# Designing a minibinder against mouse carbonyl reductase [NADPH] 2

The target is carbonyl reductase [NADPH] 2 from Mus musculus.

Target sequence: MKLNFSGLRALVTGAGKGIGRDTVKALHASGAKVVAVTRTNSDLVSLAKECPGIEPVCVDLGDWDATEKALGGIGPVDLLVNNAALVIMQPFLEVTKEAFDRSFSVNLRSVFQVSQMVARDMINRGVPGSIVNVSSMVAHVTFPNLITYSSTKGAMTMLTKAMAMELGPHKIRVNSVNPTVVLTDMGKKVSADPEFARKLKERHPLRKFAEVEDVVNSILFLLSDRSASTSGGGILVDAGYLAS

Starting binder sequence: SYLDKVPMAAAFQLQQILDDDEGPGEIVTVVFDAPESELASLNVPSVDDASFDADDPDALLVSKKDGKLFVTIKK

Here is the predicted structure of the unmutated complex.
Amino acid sequence: MKLNFSGLRALVTGAGKGIGRDTVKALHASGAKVVAVTRTNSDLVSLAKECPGIEPVCVDLGDWDATEKALGGIGPVDLLVNNAALVIMQPFLEVTKEAFDRSFSVNLRSVFQVSQMVARDMINRGVPGSIVNVSSMVAHVTFPNLITYSSTKGAMTMLTKAMAMELGPHKIRVNSVNPTVVLTDMGKKVSADPEFARKLKERHPLRKFAEVEDVVNSILFLLSDRSASTSGGGILVDAGYLAS
Amino acid sequence: SYLDKVPMAAAFQLQQILDDDEGPGEIVTVVFDAPESELASLNVPSVDDASFDADDPDALLVSKKDGKLFVTIKK
Repeated sequence: MKLNFSGLRALVTGAGKGIGRDTVKALHASGAKVVAVTRTNSDLVSLAKECPGIEPVCVDLGDWDATEKALGGIGPVDLLVNNAALVIMQPFLEVTKEAFDRSFSVNLRSVFQVSQMVARDMINRGVPGSIVNVSSMVAHVTFPNLITYSSTKGAMTMLTKAMAMELGPHKIRVNSVNPTVVLTDMGKKVSADPEFARKLKERHPLRKFAEVEDVVNSILFLLSDRSASTSGGGILVDAGYLAS
Repeated sequence: SYLDKVPMAAAFQLQQILDDDEGPGEIVTVVFDAPESELASLNVPSVDDASFDADDPDALLVSKKDGKLFVTIKK
């Protein structure tokens, strides 16, 4: 199924690398005007060369005031992908104030802030919209030293439900994608140790990691009118990890 | 078991390191505490017997010593 986003404007956070970057590319190739938001300017410069006509915005979403200044005048947005996140790994008894505040500011508070701005504009224009929160399977299961990150993603599960309920009367859908570890440059490194690779793959019923493309395909589906009755839910892109 | 979850935790930490690093080929090691009884059953070399291939940009080494599991990569 090919999706067409011509005439629509998307905003993608965490657009510099990985899922966010490839989501920008896929939306651009599908006809959308794309606002690409990340904190690393060099990633935006390279992305703009690959995708001429995207609108780069360089801002640290952990900074409330800088985010308001950078995005407050961005104009109409029809599709939002909240992908910006960071991982700070600390055992529970050693979680620092700084790591906690930074993790929640980027992974959760920025989602509130950006989604409010975008949703208010959709409502003011009287148009439908779609919001996809890029969460993680760790919203539903956790691992050693990952307590702060998984807490922010667990909170996104309820945030997605609450936003879907409140914004639904305005024809705004809100959903999440919940990937396992996504195969990137790390995939080649993992393959270099056969026992480590076997342990990771064997735990997933499909015997593989998620590919970036698999996650991007689910994001585009949830953004599109092909998911018109889907709101308040989440797609696990976890190769079956949580089923066993 | 705690150690059954360590490979996924390591994957998350390595991804964070790779996402935050631009440029140099630094060698980075991530460390996890683990019960010695679980480490004893794990089929990986000790730190003292292990050799990391620094010339392979895709190298990854898992090793163990003194209640710890080590995962080493080149950025």

All structures and binding outcomes described here come from computation, not from measurement.

1. The replacements V6F, in helix 1, and V62K, in strand 2, probably impair predicted binding. F6 firms up a marginal contact with target P144, while K62 gives up valine's contact with target F196 for a salt bridge to D193. Binder K5 also loses its hydrogen bond to the backbone of target T142. The new charge pair may not repay these losses, and the starting design remains the incumbent, the best so far.

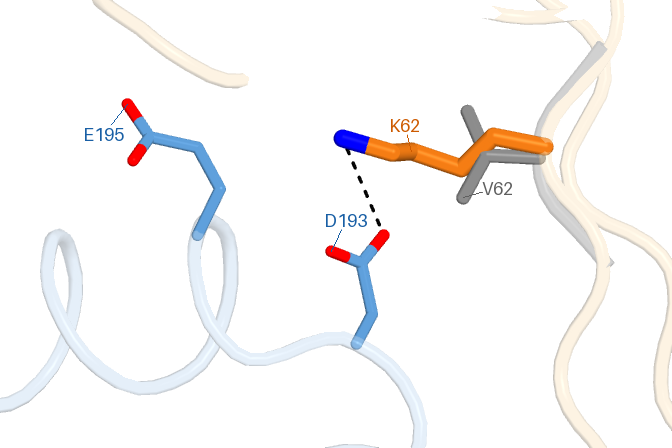
V62K near target D193 and E195, with the old binder laid onto the new pose; the old side chain is gray, the new one orange and target residues blue. Dashes in these pictures mark polar contacts in a single prediction; the text goes by what most predictions agree on, which may be fewer bonds.

2. With A59S in a loop and L60M in strand 2, the modelled interface is about as good as before. Serine drops alanine's faint contacts with target K189 and A192. Methionine keeps leucine's contacts with target K189, D193 and F196 but not V190, suggesting that another flexible hydrophobic chain can serve here. Neither replacement is kept.

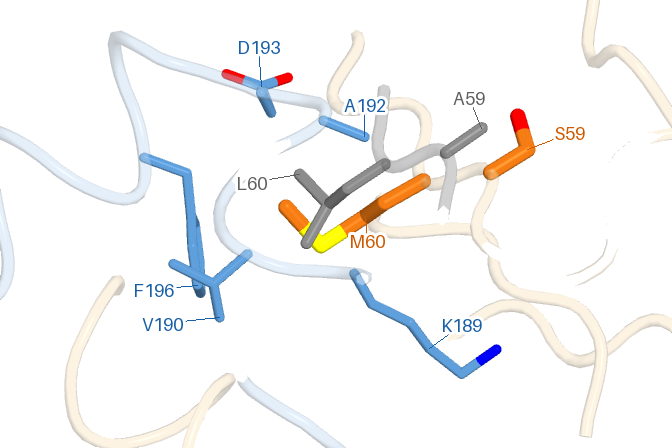
L60M and A59S with target K189, V190, A192, D193 and F196.

3. Combining Y2S, Q13W and Q15L in helix 1 with the loop replacement D58Y is predicted to impair binding. In the incumbent, Y2, Q13 and D58 rest against target P144, M89 and K188, respectively, and Q15 grazes the target around T184. The mutant cannot be placed reliably on the target, so contacts cannot explain the result. The incumbent stays.

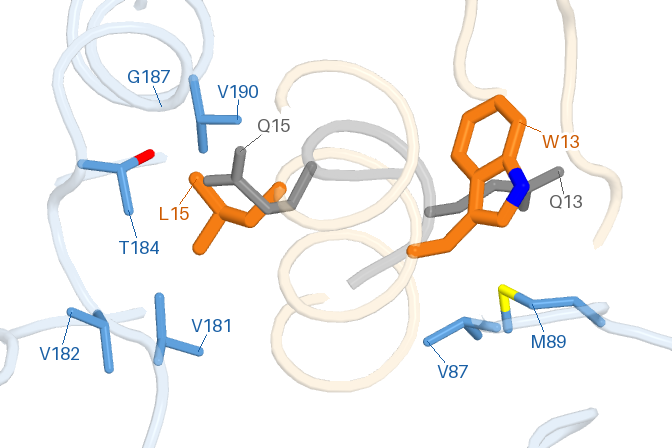
Q15L and Q13W with target residues including V87, M89, V182 and T184.

4. The modelled interface deteriorates slightly with K5W in helix 1. Tryptophan lies against target F143 and P144 as lysine does, but lacks its hydrogen bond to the target T142 backbone. Despite some gains elsewhere, binder A9 and A11 lose target P144 and L200, respectively. The bulky ring seems a poor exchange for a slender hydrogen-bond donor, and K5 is retained.

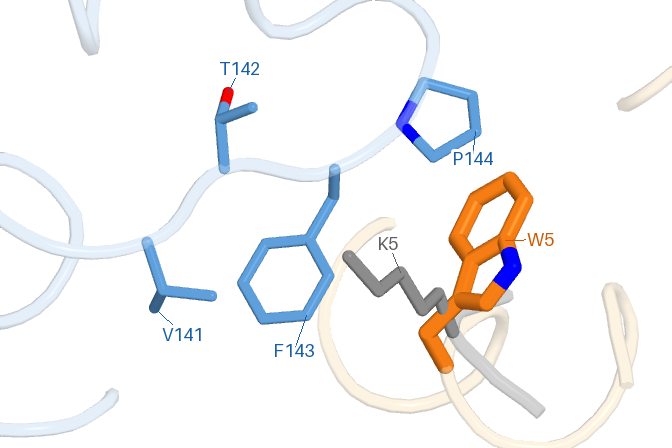
K5W beside target V141, T142, F143 and P144.

5. A11L, in helix 1, leaves predicted binding essentially unchanged. The larger side chain keeps target L200 and exchanges V181 for L183. Meanwhile, binder P7, M8 and A10 lose contact with target K199, H204 and F196, respectively, which may cancel any benefit from the added hydrophobic surface. The incumbent stands.

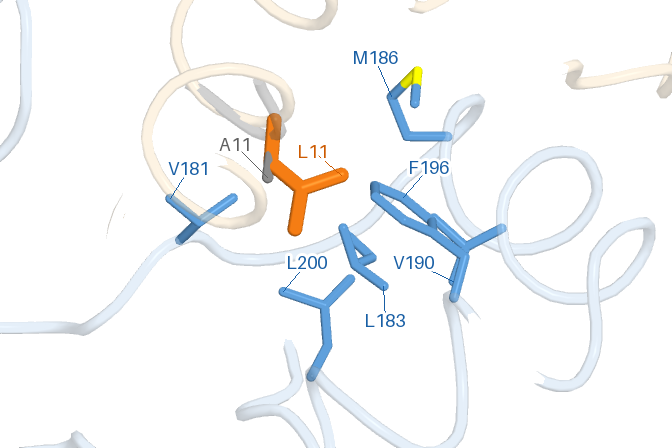
A11L among target V181, L183, M186, V190, F196 and L200.

6. The loop replacement D58N is predicted to improve binding slightly. Aspartate and asparagine both sit against target K188, so the contacts do not explain the gain, nor is removing a negative charge beside a lysine an obvious advantage. This mutant becomes the incumbent.

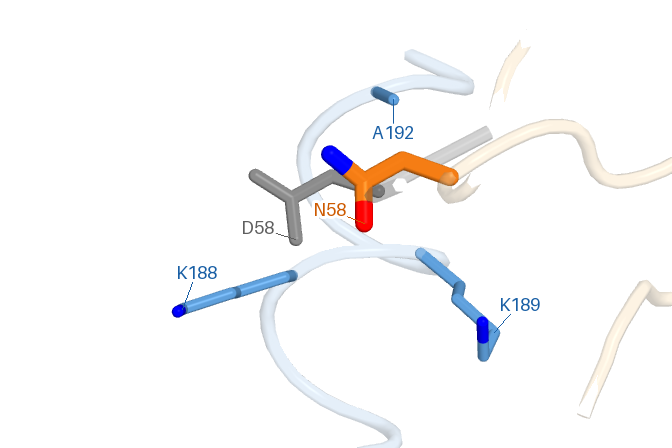
D58N beside target K188, K189 and A192.

7. When strand 1 carries F32S, the modelled interface deteriorates. Phenylalanine leans on target P144, whereas the small, polar serine only brushes M89 and N145. Binder D4 gains a salt bridge to target R203, but binder Q15 loses a hydrogen bond to target T184. The ring may support the interface or the binder's own fold, and F32 stays.

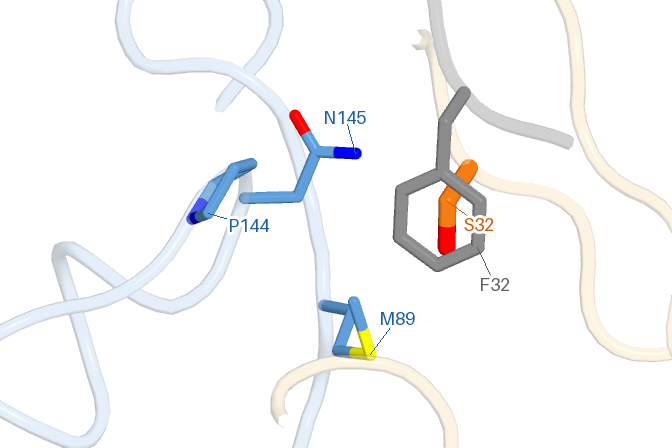
F32S with target M89, P144 and N145.

8. Together, P7L and M8I in helix 1 improve the modelled interface greatly. L7 meets the same target residues as proline, F196, K199 and L200, while I8 keeps target F143, L200 and Y241 but loses V181 and H204. Binder D4 gains a salt bridge to target K199, and binder L14 reaches target F196. Leucine offers more hydrophobic surface than proline and generally suits a helix better, a plausible explanation, although the replacements are not tested separately. Both enter the incumbent.

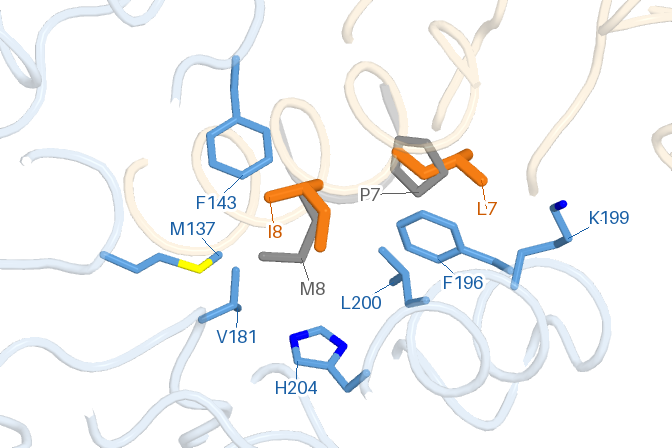
M8I and P7L with target residues including F143, F196, K199 and L200.

9. L18F in helix 1, paired with P24D in a loop, is predicted to impair binding. F18 keeps leucine's target partners, M186 and K189, and position 24 has no lasting target contact in either form. Binder N58 loses target K188, and binder L60 loses target D193. The ring may disturb its neighbours, or losing proline may loosen the loop; both replacements are discarded.

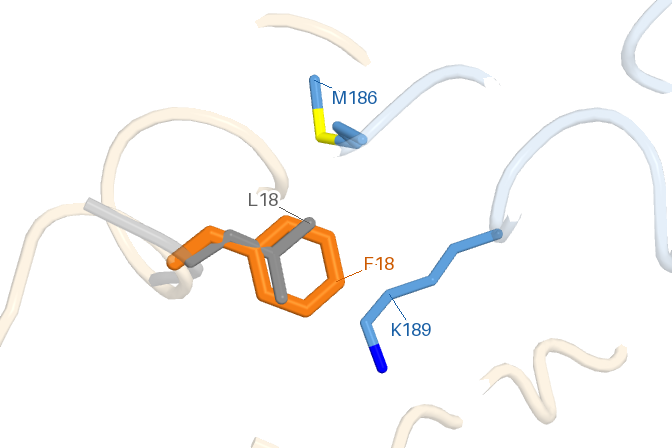
L18F against target M186 and K189.

10. A mutant with L7P and I8M in helix 1 and L42F and N58D in loops shows a large deterioration of the modelled interface. Apart from F42, this is the starting sequence again. M8 regains target V181 and H204, but binder D4 loses its salt bridge to target K199, and F42 keeps target K199 while losing E195. Undoing the helix replacements probably accounts for much of the decline. The incumbent is unchanged.

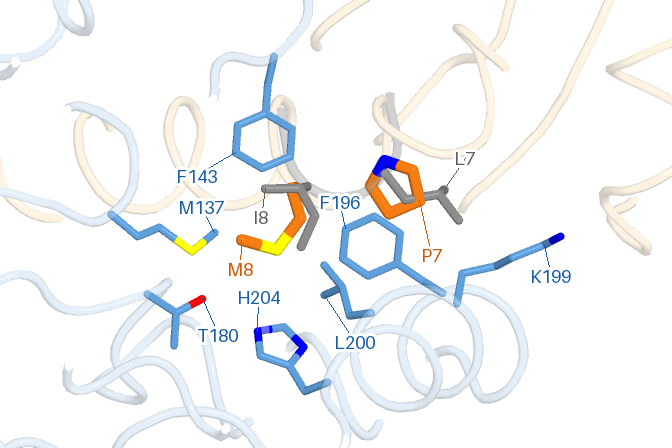
I8M and L7P with target residues including F143, F196, L200 and H204.

11. Predicted binding is impaired by the combination of L14M in helix 1, N43H and P57E in loops, and V62L in strand 2. Binder positions 43, 57 and 62 keep their hydrogen bonds to target E195, K189 and D193, respectively, since these use the binder's backbone. M14 holds target M186 but loses F196, and binder A11 loses target V181. Poorer hydrophobic contact along the helix may be responsible. None is carried forward.

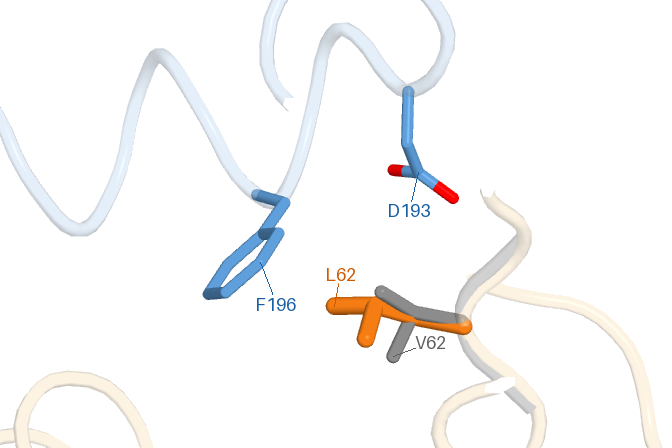
V62L next to target D193 and F196.

12. K5R, in helix 1, makes no appreciable difference to predicted binding. Arginine preserves the hydrogen bond to the target T142 backbone and the contacts with F143 and P144. It adds a further hydrogen bond to T142, while binder Q15 loses target M186. Either long, basic side chain appears adequate, and the incumbent keeps lysine.

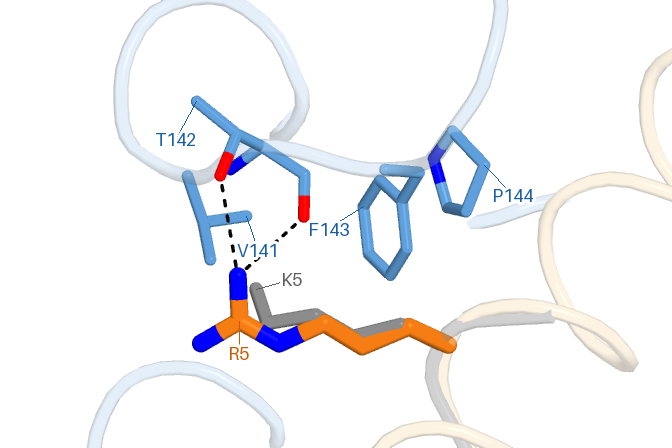
K5R beside target V141, T142, F143 and P144.

13. The modelled interface improves slightly with I8M and A11L in helix 1, D33P in strand 1 and V47P in a loop. M8 adds target V181 to isoleucine's contacts, and L11 adds target M186 and F196 to alanine's. Neither proline steadily touches the target. Fuller hydrophobic packing may help, but A11L alone is neutral in mutant 5, so no single replacement earns the credit. The return of methionine also suggests that L7 matters more than I8 in mutant 8. All four replacements pass into the incumbent.

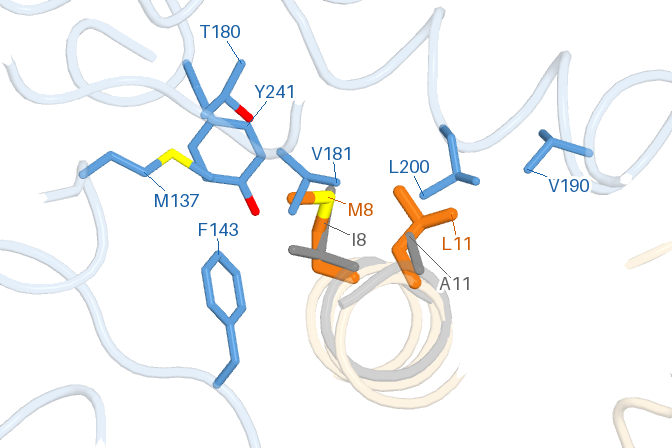
I8M and A11L with target residues including F143, V181, L200 and Y241.

14. Q13Y, in helix 1, is predicted to impair binding slightly. Tyrosine, like glutamine, lies against target M89, so the ring finds no new partner. Elsewhere, binder F12 gains target Y149, while binder Q15 and L18 lose target M186 and K189, respectively. These mixed shifts give no clear explanation, and Q13 stays.

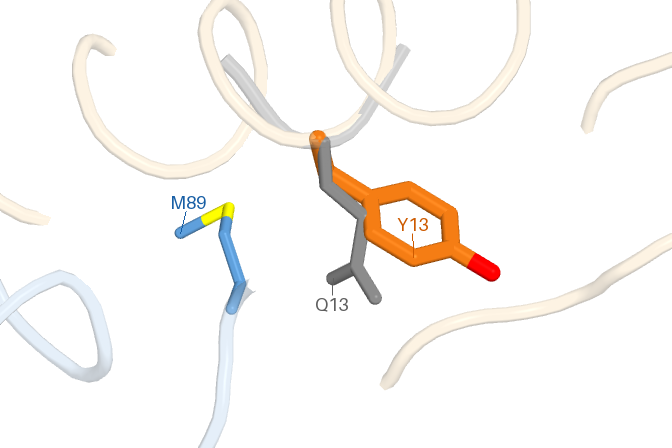
Q13Y beside target M89.

15. With Y2V and A9M in helix 1, N58D in a loop and L60H in strand 2, the modelled interface deteriorates sharply. V2 loses target P144, M9 extends beyond P144 to target M89 and N145, and D58 only skims target K189. H60 abandons target F196 and forms hydrogen bonds to the backbone of K189 and D193. Binder K5 also loses target T142 and F143. Crowding at position 9 and lost hydrophobic contact at 60 are both plausible causes. The mutant is set aside.

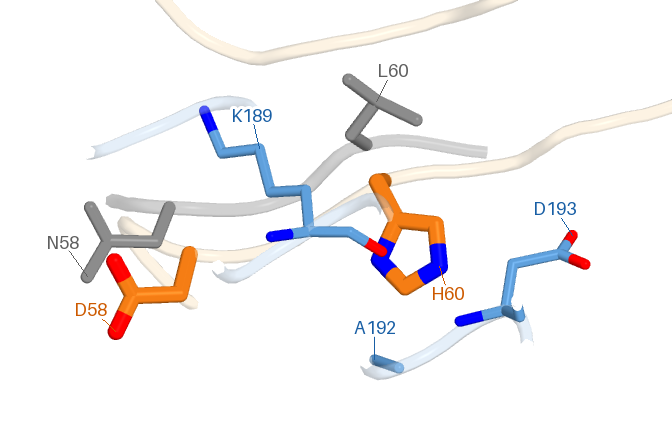
L60H and N58D near target K189, A192 and D193, with the old binder laid onto the new pose.

16. On its own, the loop replacement N58D leaves the modelled interface about level with the incumbent's. Aspartate keeps target K188 and loses K189. Asparagine's advantage in mutant 6 thus seems small and dependent on context, and N58D alone is unlikely to explain mutants 10 and 15. N58 is retained.

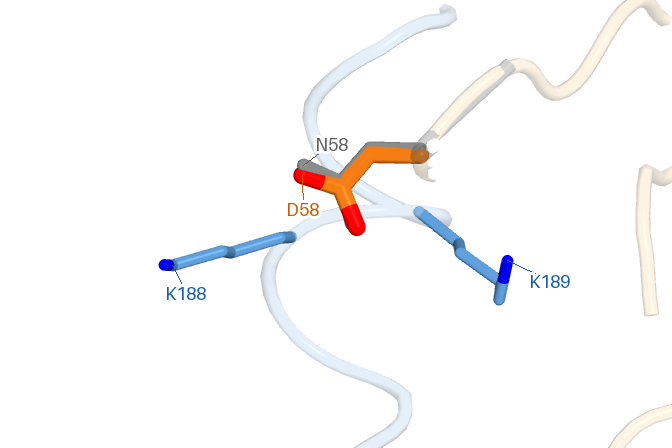
N58D beside target K188 and K189.

17. M8W, A9I and Q16I in helix 1, together with N43A in a loop, are predicted to impair binding severely. W8 reaches target L183, H204 and F209 but leaves F143 and L200, and I9 shifts from target P144 to M89, F143 and L146. I16 cannot make glutamine's hydrogen bond to the target M89 backbone, and A43 loses target E195. Extra bulk at positions 8 and 9 may displace the helix, though the lost polar contacts could matter too. The incumbent holds.

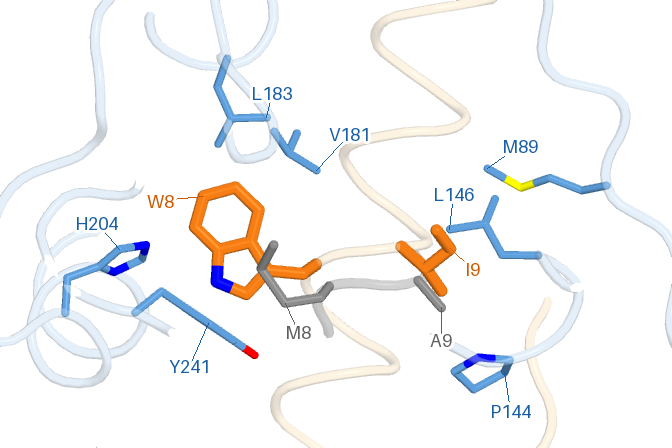
M8W and A9I with target residues including M89, P144, L183 and H204.

18. A slight deterioration of the modelled interface follows from D21P and N58D in loops, F32Y in strand 1 and L60M in strand 2. Position 21 still has no stable target contact, Y32 grazes target N145 as phenylalanine does, and M60 keeps target K189 and F196. D58 loses target K189, but that loss is tolerated in mutant 16, so the contacts leave the decline unexplained. None is adopted.

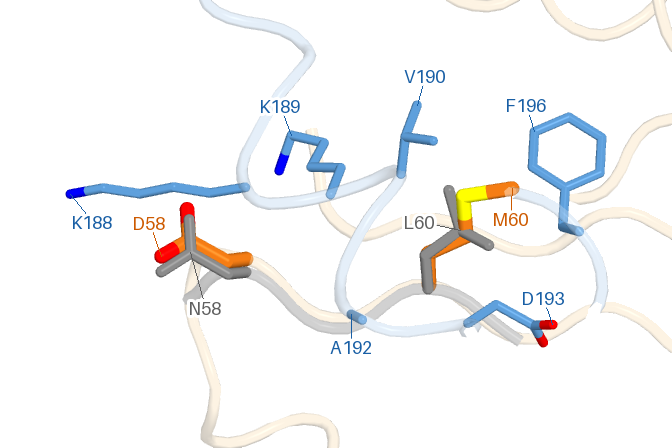
L60M and N58D with target residues including K188, K189, D193 and F196.

The best design overall is mutant 13, which carries P7L, A11L, D33P, V47P and D58N. Its interface is modelled with confidence, and it is predicted to bind far better than the starting design.

Final binder sequence: SYLDKVLMAALFQLQQILDDDEGPGEIVTVVFPAPESELASLNVPSPDDASFDADDPNALLVSKKDGKLFVTIKK

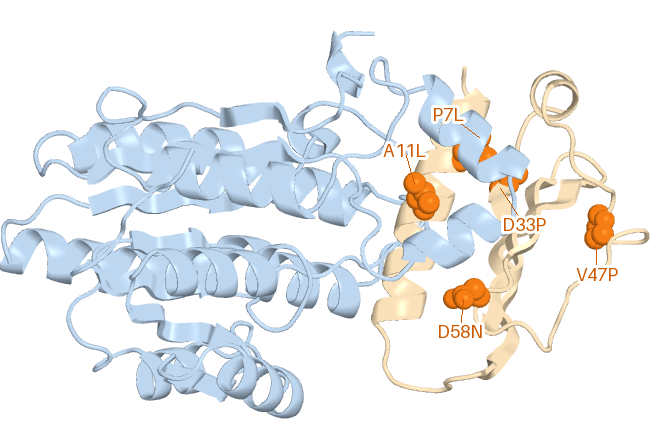
The whole final complex, with the target pale blue, the binder pale orange and side chains that differ from the start as orange spheres.

Against this target, the predictions favor a binder helix with a hydrophobic face. L7 covers target F196, K199 and L200, while M8, L11, F12 and L14 spread across a surface that includes target F143, V181, M186 and F196. Position 8 accepts methionine or isoleucine, and position 11 alanine or leucine. From strand 2, V62 and a leucine or methionine at position 60 add further nonpolar contact with target F196.

Around this core, the favored designs keep polar links: lysine or arginine at binder position 5 bonds to target T142, binder Q16 to the target M89 backbone, and the binder's backbone to target K189, D193 and E195. Position 58 takes asparagine or aspartate, with at most a slight preference for asparagine.

Single replacements argue against serine at binder position 32 and, more mildly, tryptophan at 5 and tyrosine at 13. With less certainty, because the evidence comes from combined replacements, the predictions also disfavor proline at 7, tryptophan at 8, bulky side chains at 9, and polar residues at 60 or 62 that give up contact with target F196.